# Substitutions in a nanobody against rat kininogen-1

The target is a cystatin kininogen-type domain of kininogen-1 from Rattus norvegicus.

Target sequence: CNDESLFQAVDTALKKYNAGLKSGNQFVLYQVTEGTKKDGSKTFYSFKYQIKEGNCSVQSGFAWQDCDFKDAEEAATGECTATLEKRRNNKFSIATQICNITPGK

Starting nanobody, numbered sequentially along the chain: EVQLVESGGGVVQPGGSLRLSCAASGFFIYFSAMYWYRQAAGIERELIATIGTDGSTNYVDSVKGRFTISRDNSENTMYLQMNSLRAEDTGLYYCARSRKAKPGGDYWGQGTLVTVSS

Computed backbone of the complex, before any changes:
Amino acid sequence: CNDESLFQAVDTALKKYNAGLKSGNQFVLYQVTEGTKKDGSKTFYSFKYQIKEGNCSVQSGFAWQDCDFKDAEEAATGECTATLEKRRNNKFSIATQICNITPGK
Amino acid sequence: EVQLVESGGGVVQPGGSLRLSCAASGFFIYFSAMYWYRQAAGIERELIATIGTDGSTNYVDSVKGRFTISRDNSENTMYLQMNSLRAEDTGLYYCARSRKAKPGGDYWGQGTLVTVSS
């Protein structure tokens, strides 16, 4: 099952994570797990996602979508958990996000 | 690891239809620019259809109006619907992914053979 809003939330979360990096390479989305949607007075998306270090600098101007993965043995990997609130016009605000990064070899 | 697997090729008569599939693993096609190429014997691969990250599509004139590129994000699969097939459409069809950060670093699947013959 595909929920376009979930993918948009994941994109928002990863772009925010990458924007916080001071140096090095952007991380690229590898997998999304455990995505849920909670509807109420506000709509929230909660998910886990896996990332791997990409081959483009955080200063390159490319979005993570335009970067390839770095070689698997060298790439750092990450496990992230996030909850985002869906706003109007498919905009999202981040309620929580935590990423745990494992360095590459 | 990133893999692309083409399928759906076969033998079909002129005027017939086939739907090719490109199953992706190791990345999400929703976020990727994806291409279809074909290669006839003795000819270089020809780009025939593209679908961009924004969902926009482009086709070469020889297939425009007959072929339709699409994707199914829930199956992580791209498709090429081929209608009104002609003998000159015979060839090995490949899907590929490309990224702006690494021009010329396209990834190619193994290909699926399409034969249009009477």

Every verdict on binding rests on predicted structures, so structures and outcomes alike are computed rather than measured.

## Round 1: Arg97→Ala and Arg99→Asp

Checked in silico, Arg97→Ala with Arg99→Asp looks like a downgrade from the starting design. Both arginines sit in the binder's CDR3 and form salt bridges with target Asp68. Arg99 also lies along target residues 66 to 68 and hydrogen-bonds to the backbone of Gln65 and Cys67.

The variant cannot be placed reliably on the target. Removing two positive charges and adding a negative one beside Asp68 probably turns attraction into repulsion, although the share of each substitution is unknown. Both are dropped.

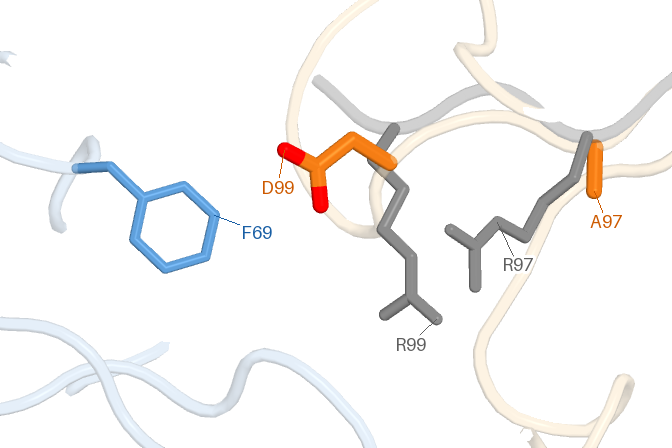
Arg97→Ala and Arg99→Asp, with the old binder laid onto the new pose, old side chains in gray, new ones in orange and target Phe69 in blue. The close-ups each come from a single predicted structure, whose polar contacts are dashed; the discussion ignores those that don't recur across predictions.

## Round 2: Ala101→Phe

With Ala101→Phe introduced, the binder's predicted affinity falls. The CDR3 alanine rests against target Phe62, and its backbone hydrogen-bonds to that of target Asp66. With phenylalanine, no dependable pose emerges. Where two backbones approach so closely, a rigid aromatic ring may be hard to accommodate. Alanine stays.

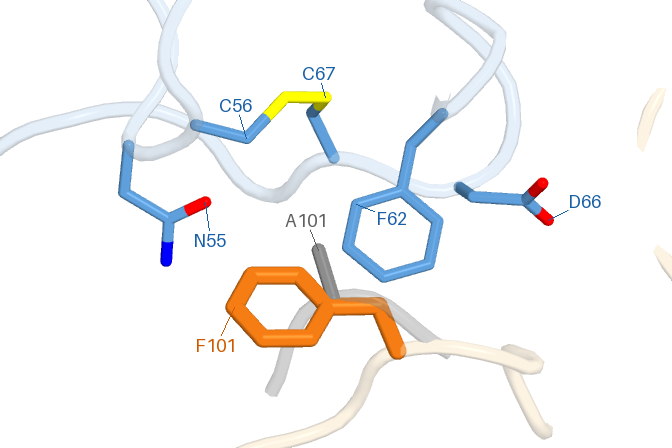
Ala101→Phe among target Asn55, Cys56, Phe62, Asp66 and Cys67.

## Round 3: Phe31→Leu and Arg99→Tyr

Were the binder to take on Phe31→Leu and Arg99→Tyr, the expected result would be little change in binding. Phe31, in CDR1, touches target Phe7, Asp11, Leu29, Trp64 and Gln65, whereas leucine reaches only Phe7 and Leu29. Binder Tyr99 replaces the arginine's salt bridge to target Asp68 with a hydrogen bond from its own backbone, and still lies against that residue.

The nanobody also docks differently, which may offset the lost contacts, so the result does not show that these side chains are interchangeable in the original pose. Neither substitution is kept.

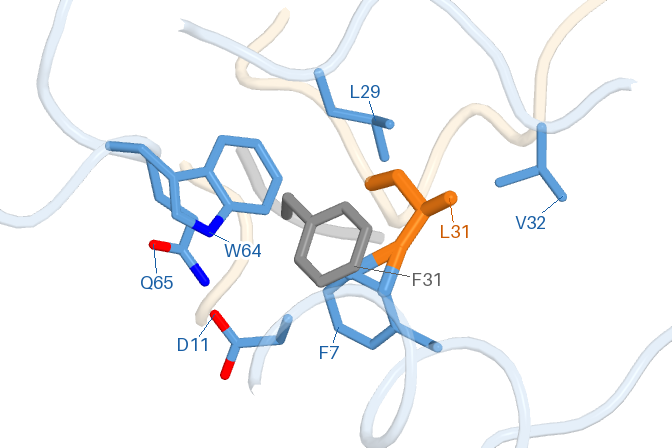
Phe31→Leu with target Phe7, Asp11, Leu29, Val32, Trp64 and Gln65.

## Round 4: Lys102→Tyr

The modelled interaction between the target and the Lys102→Tyr variant is essentially unaffected. The CDR3 lysine only grazes target Asn55 and Asp68, and tyrosine finds no lasting partner. Elsewhere, binder Tyr107 gains a hydrogen bond to target Asp68, while binder Phe28, Phe31 and Arg99 lose their packing against target Val32, Asp11 and Asp68, respectively. These shifts may roughly cancel, and the starting design stands.

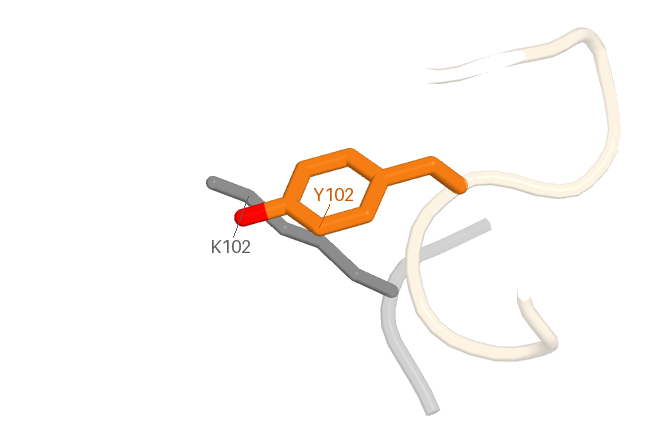
Lys102→Tyr, with the old binder laid onto the new pose and no target residue near enough to draw.

## Round 5: Phe31→Val and Lys100→Arg

In silico, Phe31→Val with Lys100→Arg looks like a step down. Beforehand, binder Phe31 covers the patch around target Phe7, Leu29 and Trp64, and Lys100 in CDR3 leans on target Phe62 and Asp66. Afterwards, the docking is too uncertain to assign contacts. The short, branched valine may fail to span the patch, but the bulkier head of arginine could also be responsible. The pair is discarded.

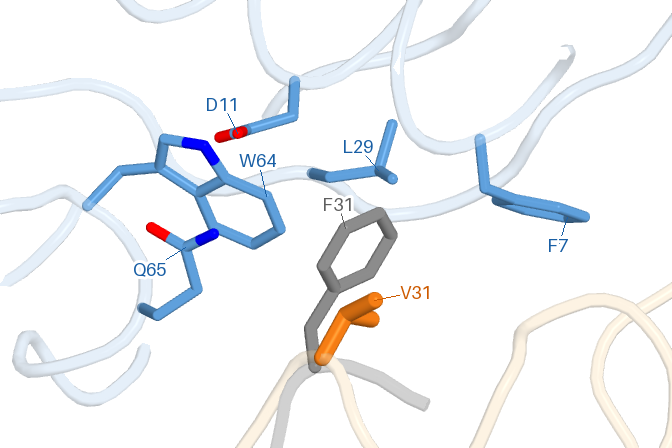
Phe31→Val with target Phe7, Asp11, Leu29, Trp64 and Gln65.

## Round 6: Gly26→Ser and Ser32→Tyr

With Gly26→Ser and Ser32→Tyr introduced into CDR1, computed affinity rises. Binder position 26 remains peripheral, brushing target Tyr30 and Phe69 and now also Leu29. Binder Ser32 has no stable contact, but the longer tyrosine lies against target Gln65 and hydrogen-bonds to its backbone.

Binder Tyr30 also gains a hydrogen bond to target Gln8, and binder Tyr107 both packs against and hydrogen-bonds to target Asp68. Binder Arg99 gives up its bonds to the target backbone and its contact with Asp66. The added reach at position 32 is a plausible source of the gain, though neither substitution is tested alone. Both are carried forward in the best design so far.

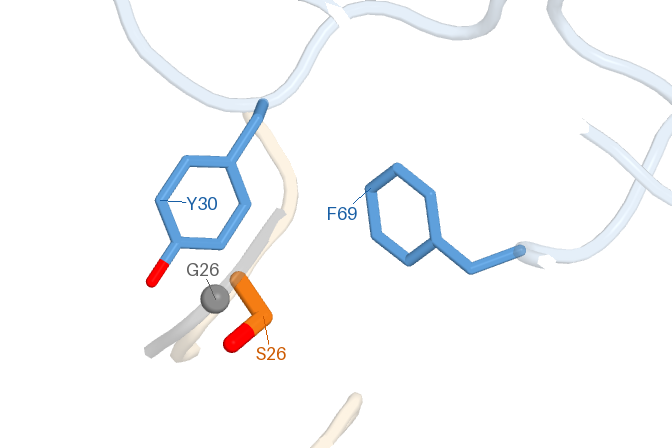
Gly26→Ser beside target Tyr30 and Phe69.

## Round 7: Gly104→Arg

Were the binder to adopt Gly104→Arg, predicted binding would stay about the same. Neither residue at this CDR3 position holds a contact with the target, and hydrogen bonds are lost from binder Tyr30 to target Gln8 and from binder Ala101 to target Asp66. Positive charge without a partner appears to offer little, and glycine remains.

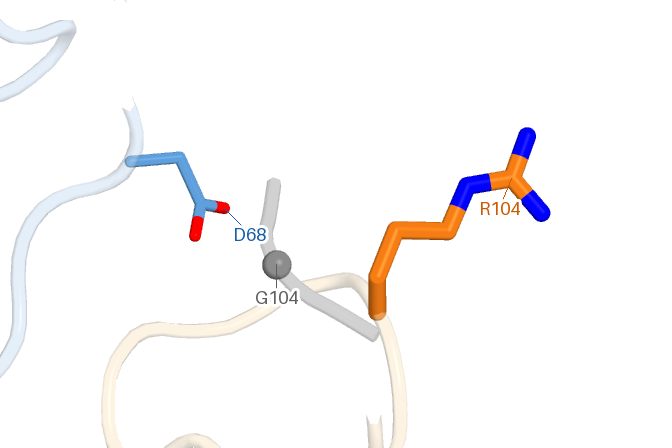
Gly104→Arg with target Asp68.

## Round 8: Arg99→Tyr and Lys102→Val

The predicted interaction between the target and the variant carrying Arg99→Tyr and Lys102→Val suffers. Binder Tyr99 touches target Cys67 and Asp68 and hydrogen-bonds to the Cys67 backbone, while binder Val102 settles against target Asn55. However, Asp68 loses its salt bridges to both binder positions 97 and 99, and the hydrogen bonds from binder Tyr30 and Tyr32 to target Gln8 and Gln65 disappear.

New contacts with target Asn2, Glu4 and Phe69 do not compensate. Lost charge pairing is a reasonable explanation, but Tyr99 is tolerated in the different pose of round 3, so context or Val102 may matter too. Neither substitution is retained.

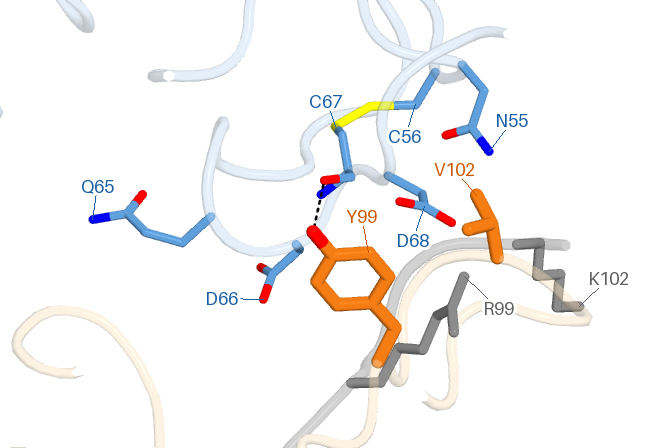
Arg99→Tyr and Lys102→Val with target Asn55, Cys56 and Gln65 through Asp68.

## Round 9: Tyr32→His and Lys102→Arg

Checked computationally, Tyr32→His with Lys102→Arg looks like a wash. Histidine keeps a ring against target Gln65 but lacks tyrosine's hydrogen bond to the backbone. Binder Arg102 meets target Phe62 as binder Ala101 leaves it, and framework Ser74 picks up target Asn2. The exchange seems even, and the best design so far is unchanged.

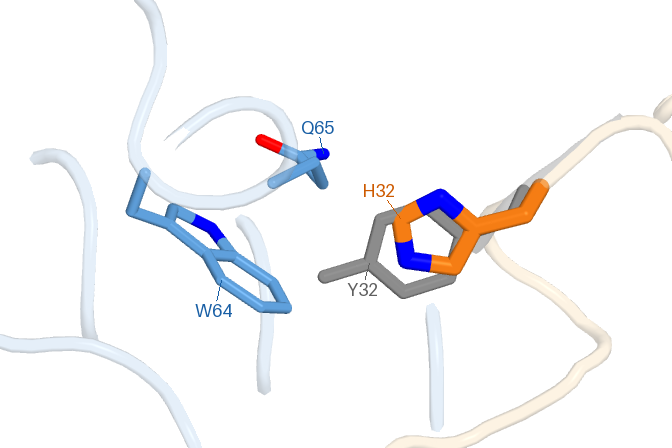
Tyr32→His beside target Trp64 and Gln65.

## Round 10: Tyr32→Gln and Gly104→Lys

With Tyr32→Gln and Gly104→Lys in place, modelled affinity holds steady. Glutamine does the converse of histidine, keeping the hydrogen bond to the target Gln65 backbone while losing the packing. Binder Lys104 finds no regular partner.

Binder Arg99 and Lys100 gain contacts around target Asp66 and Phe62, while binder Phe28, Tyr30 and Ala101 shed some of theirs. Position 32 thus appears to accept several ways of engaging Gln65, at least alongside these companion substitutions. The pair is not adopted.

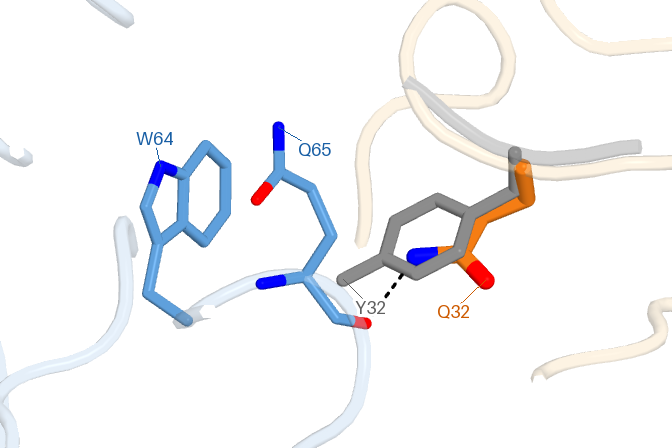
Tyr32→Gln beside target Trp64 and Gln65.

## Round 11: Ala101→Leu

Were the binder to take on Ala101→Leu, no real change in binding would be expected. Leucine touches target Phe62 and Asp66, but the backbone hydrogen bond to Asp66 is lost. Binder Tyr107 releases target Asp68, while framework Val2 and Ser74 engage target Phe69 and Asn2. Leucine, smaller and more flexible than the phenylalanine of round 2, may be easier to fit. It brings no net advantage, so alanine stays.

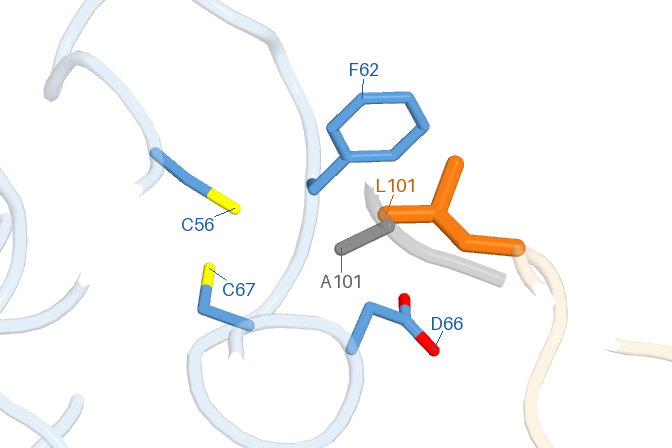
Ala101→Leu among target Cys56, Phe62, Asp66 and Cys67.

## Round 12: Lys102→Tyr

The computed interaction suffers when Lys102→Tyr is made in the design carrying Ser26 and Tyr32. Tyrosine turns a glancing contact with target Asn55 into a hydrogen bond, and binder Arg99 and Lys100 add contacts around target Asp66 and Phe62. In CDR1, however, Phe28 comes away from target Leu29, Gln31 and Val32.

That distant loss probably outweighs the local gain. The same substitution is neutral in round 4, where Phe28 loses only Val32, which suggests that its effect depends on the rest of the binder. It is set aside.

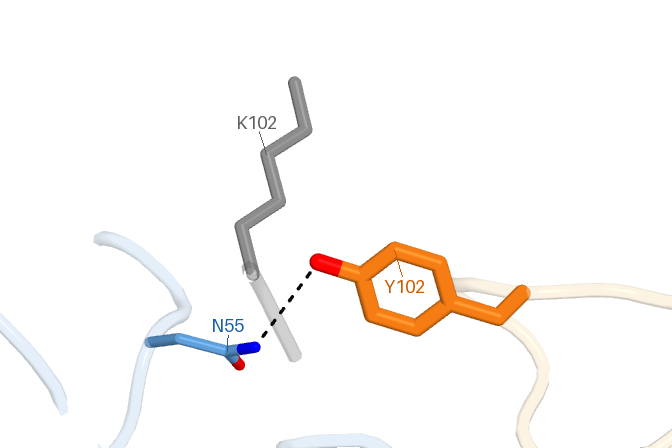
Lys102→Tyr with target Asn55, the old binder laid onto the new pose.

## Round 13: Lys102→Arg

In silico, Lys102→Arg alone looks like a slight upgrade. Where lysine merely skims target Asn55, arginine forms a salt bridge with target Asp68. The charge is the same, so the longer reach and broader head of arginine probably account for the small gain. In round 9, alongside His32, it meets target Phe62 instead, so this pairing is not assured. Arg102 joins the best design so far.

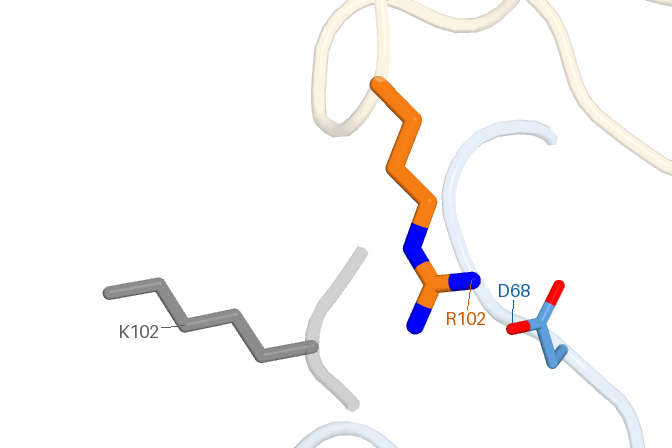
Lys102→Arg with target Asp68, the old binder laid onto the new pose.

## Round 14: Asp106→Leu

With Asp106→Leu introduced, predicted affinity rises. The CDR3 aspartate holds a negative charge close to that of target Asp68. Leucine makes no persistent contact of its own, although binder Ala101 now rests against target Cys67. The benefit most likely comes from relieving repulsion, since no new hydrophobic contact appears at position 106. The substitution is kept.

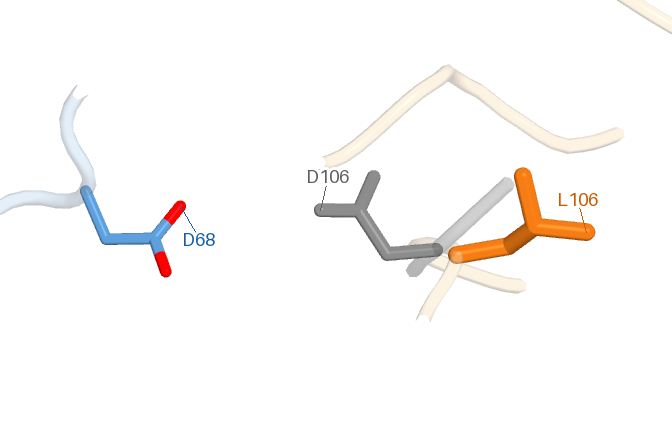
Asp106→Leu with target Asp68.

## The design with Gly26→Ser, Ser32→Tyr, Lys102→Arg and Asp106→Leu

The best design overall carries these four substitutions. Its predicted binding is far better than that of the starting nanobody, and its interface is modelled with moderate confidence.

Final sequence: EVQLVESGGGVVQPGGSLRLSCAASSFFIYFYAMYWYRQAAGIERELIATIGTDGSTNYVDSVKGRFTISRDNSENTMYLQMNSLRAEDTGLYYCARSRKARPGGLYWGQGTLVTVSS

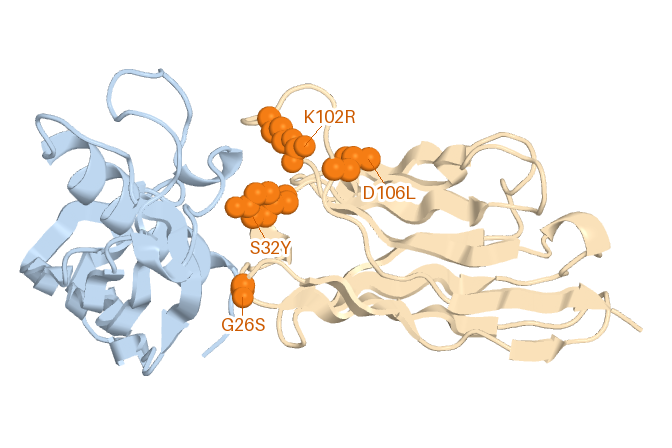
The whole final complex, with the target in pale blue, the binder in pale orange and the side chains that differ from the start as orange spheres.

## What this target wants from a binder

The predictions favor an aromatic CDR1. Binder Phe28, Tyr30 and Phe31 gather around target Phe7, with both phenylalanines also covering Leu29 and Phe31 reaching Trp64. Position 32 suits a side chain long enough to engage target Gln65, such as tyrosine, with histidine and glutamine comparable in the pairs tried. Variants that largely dislodge Phe28 or include Val31 fare worse.

In CDR3, the predictions favor complementing target Asp68, with arginine at binder position 99, tyrosine at 107 and an uncharged residue at 106. Arginine at 102 helps slightly, although neither its salt bridge nor that of Arg97 is among the final model's main contacts. Binder Lys100 lies against target Asp66, and alanine at 101 allows the backbones to pair there.

The models argue against acidic side chains near target Asp68, phenylalanine at binder position 101 and tyrosine at 102. They give no reward for positive charge at position 104, where it finds no partner.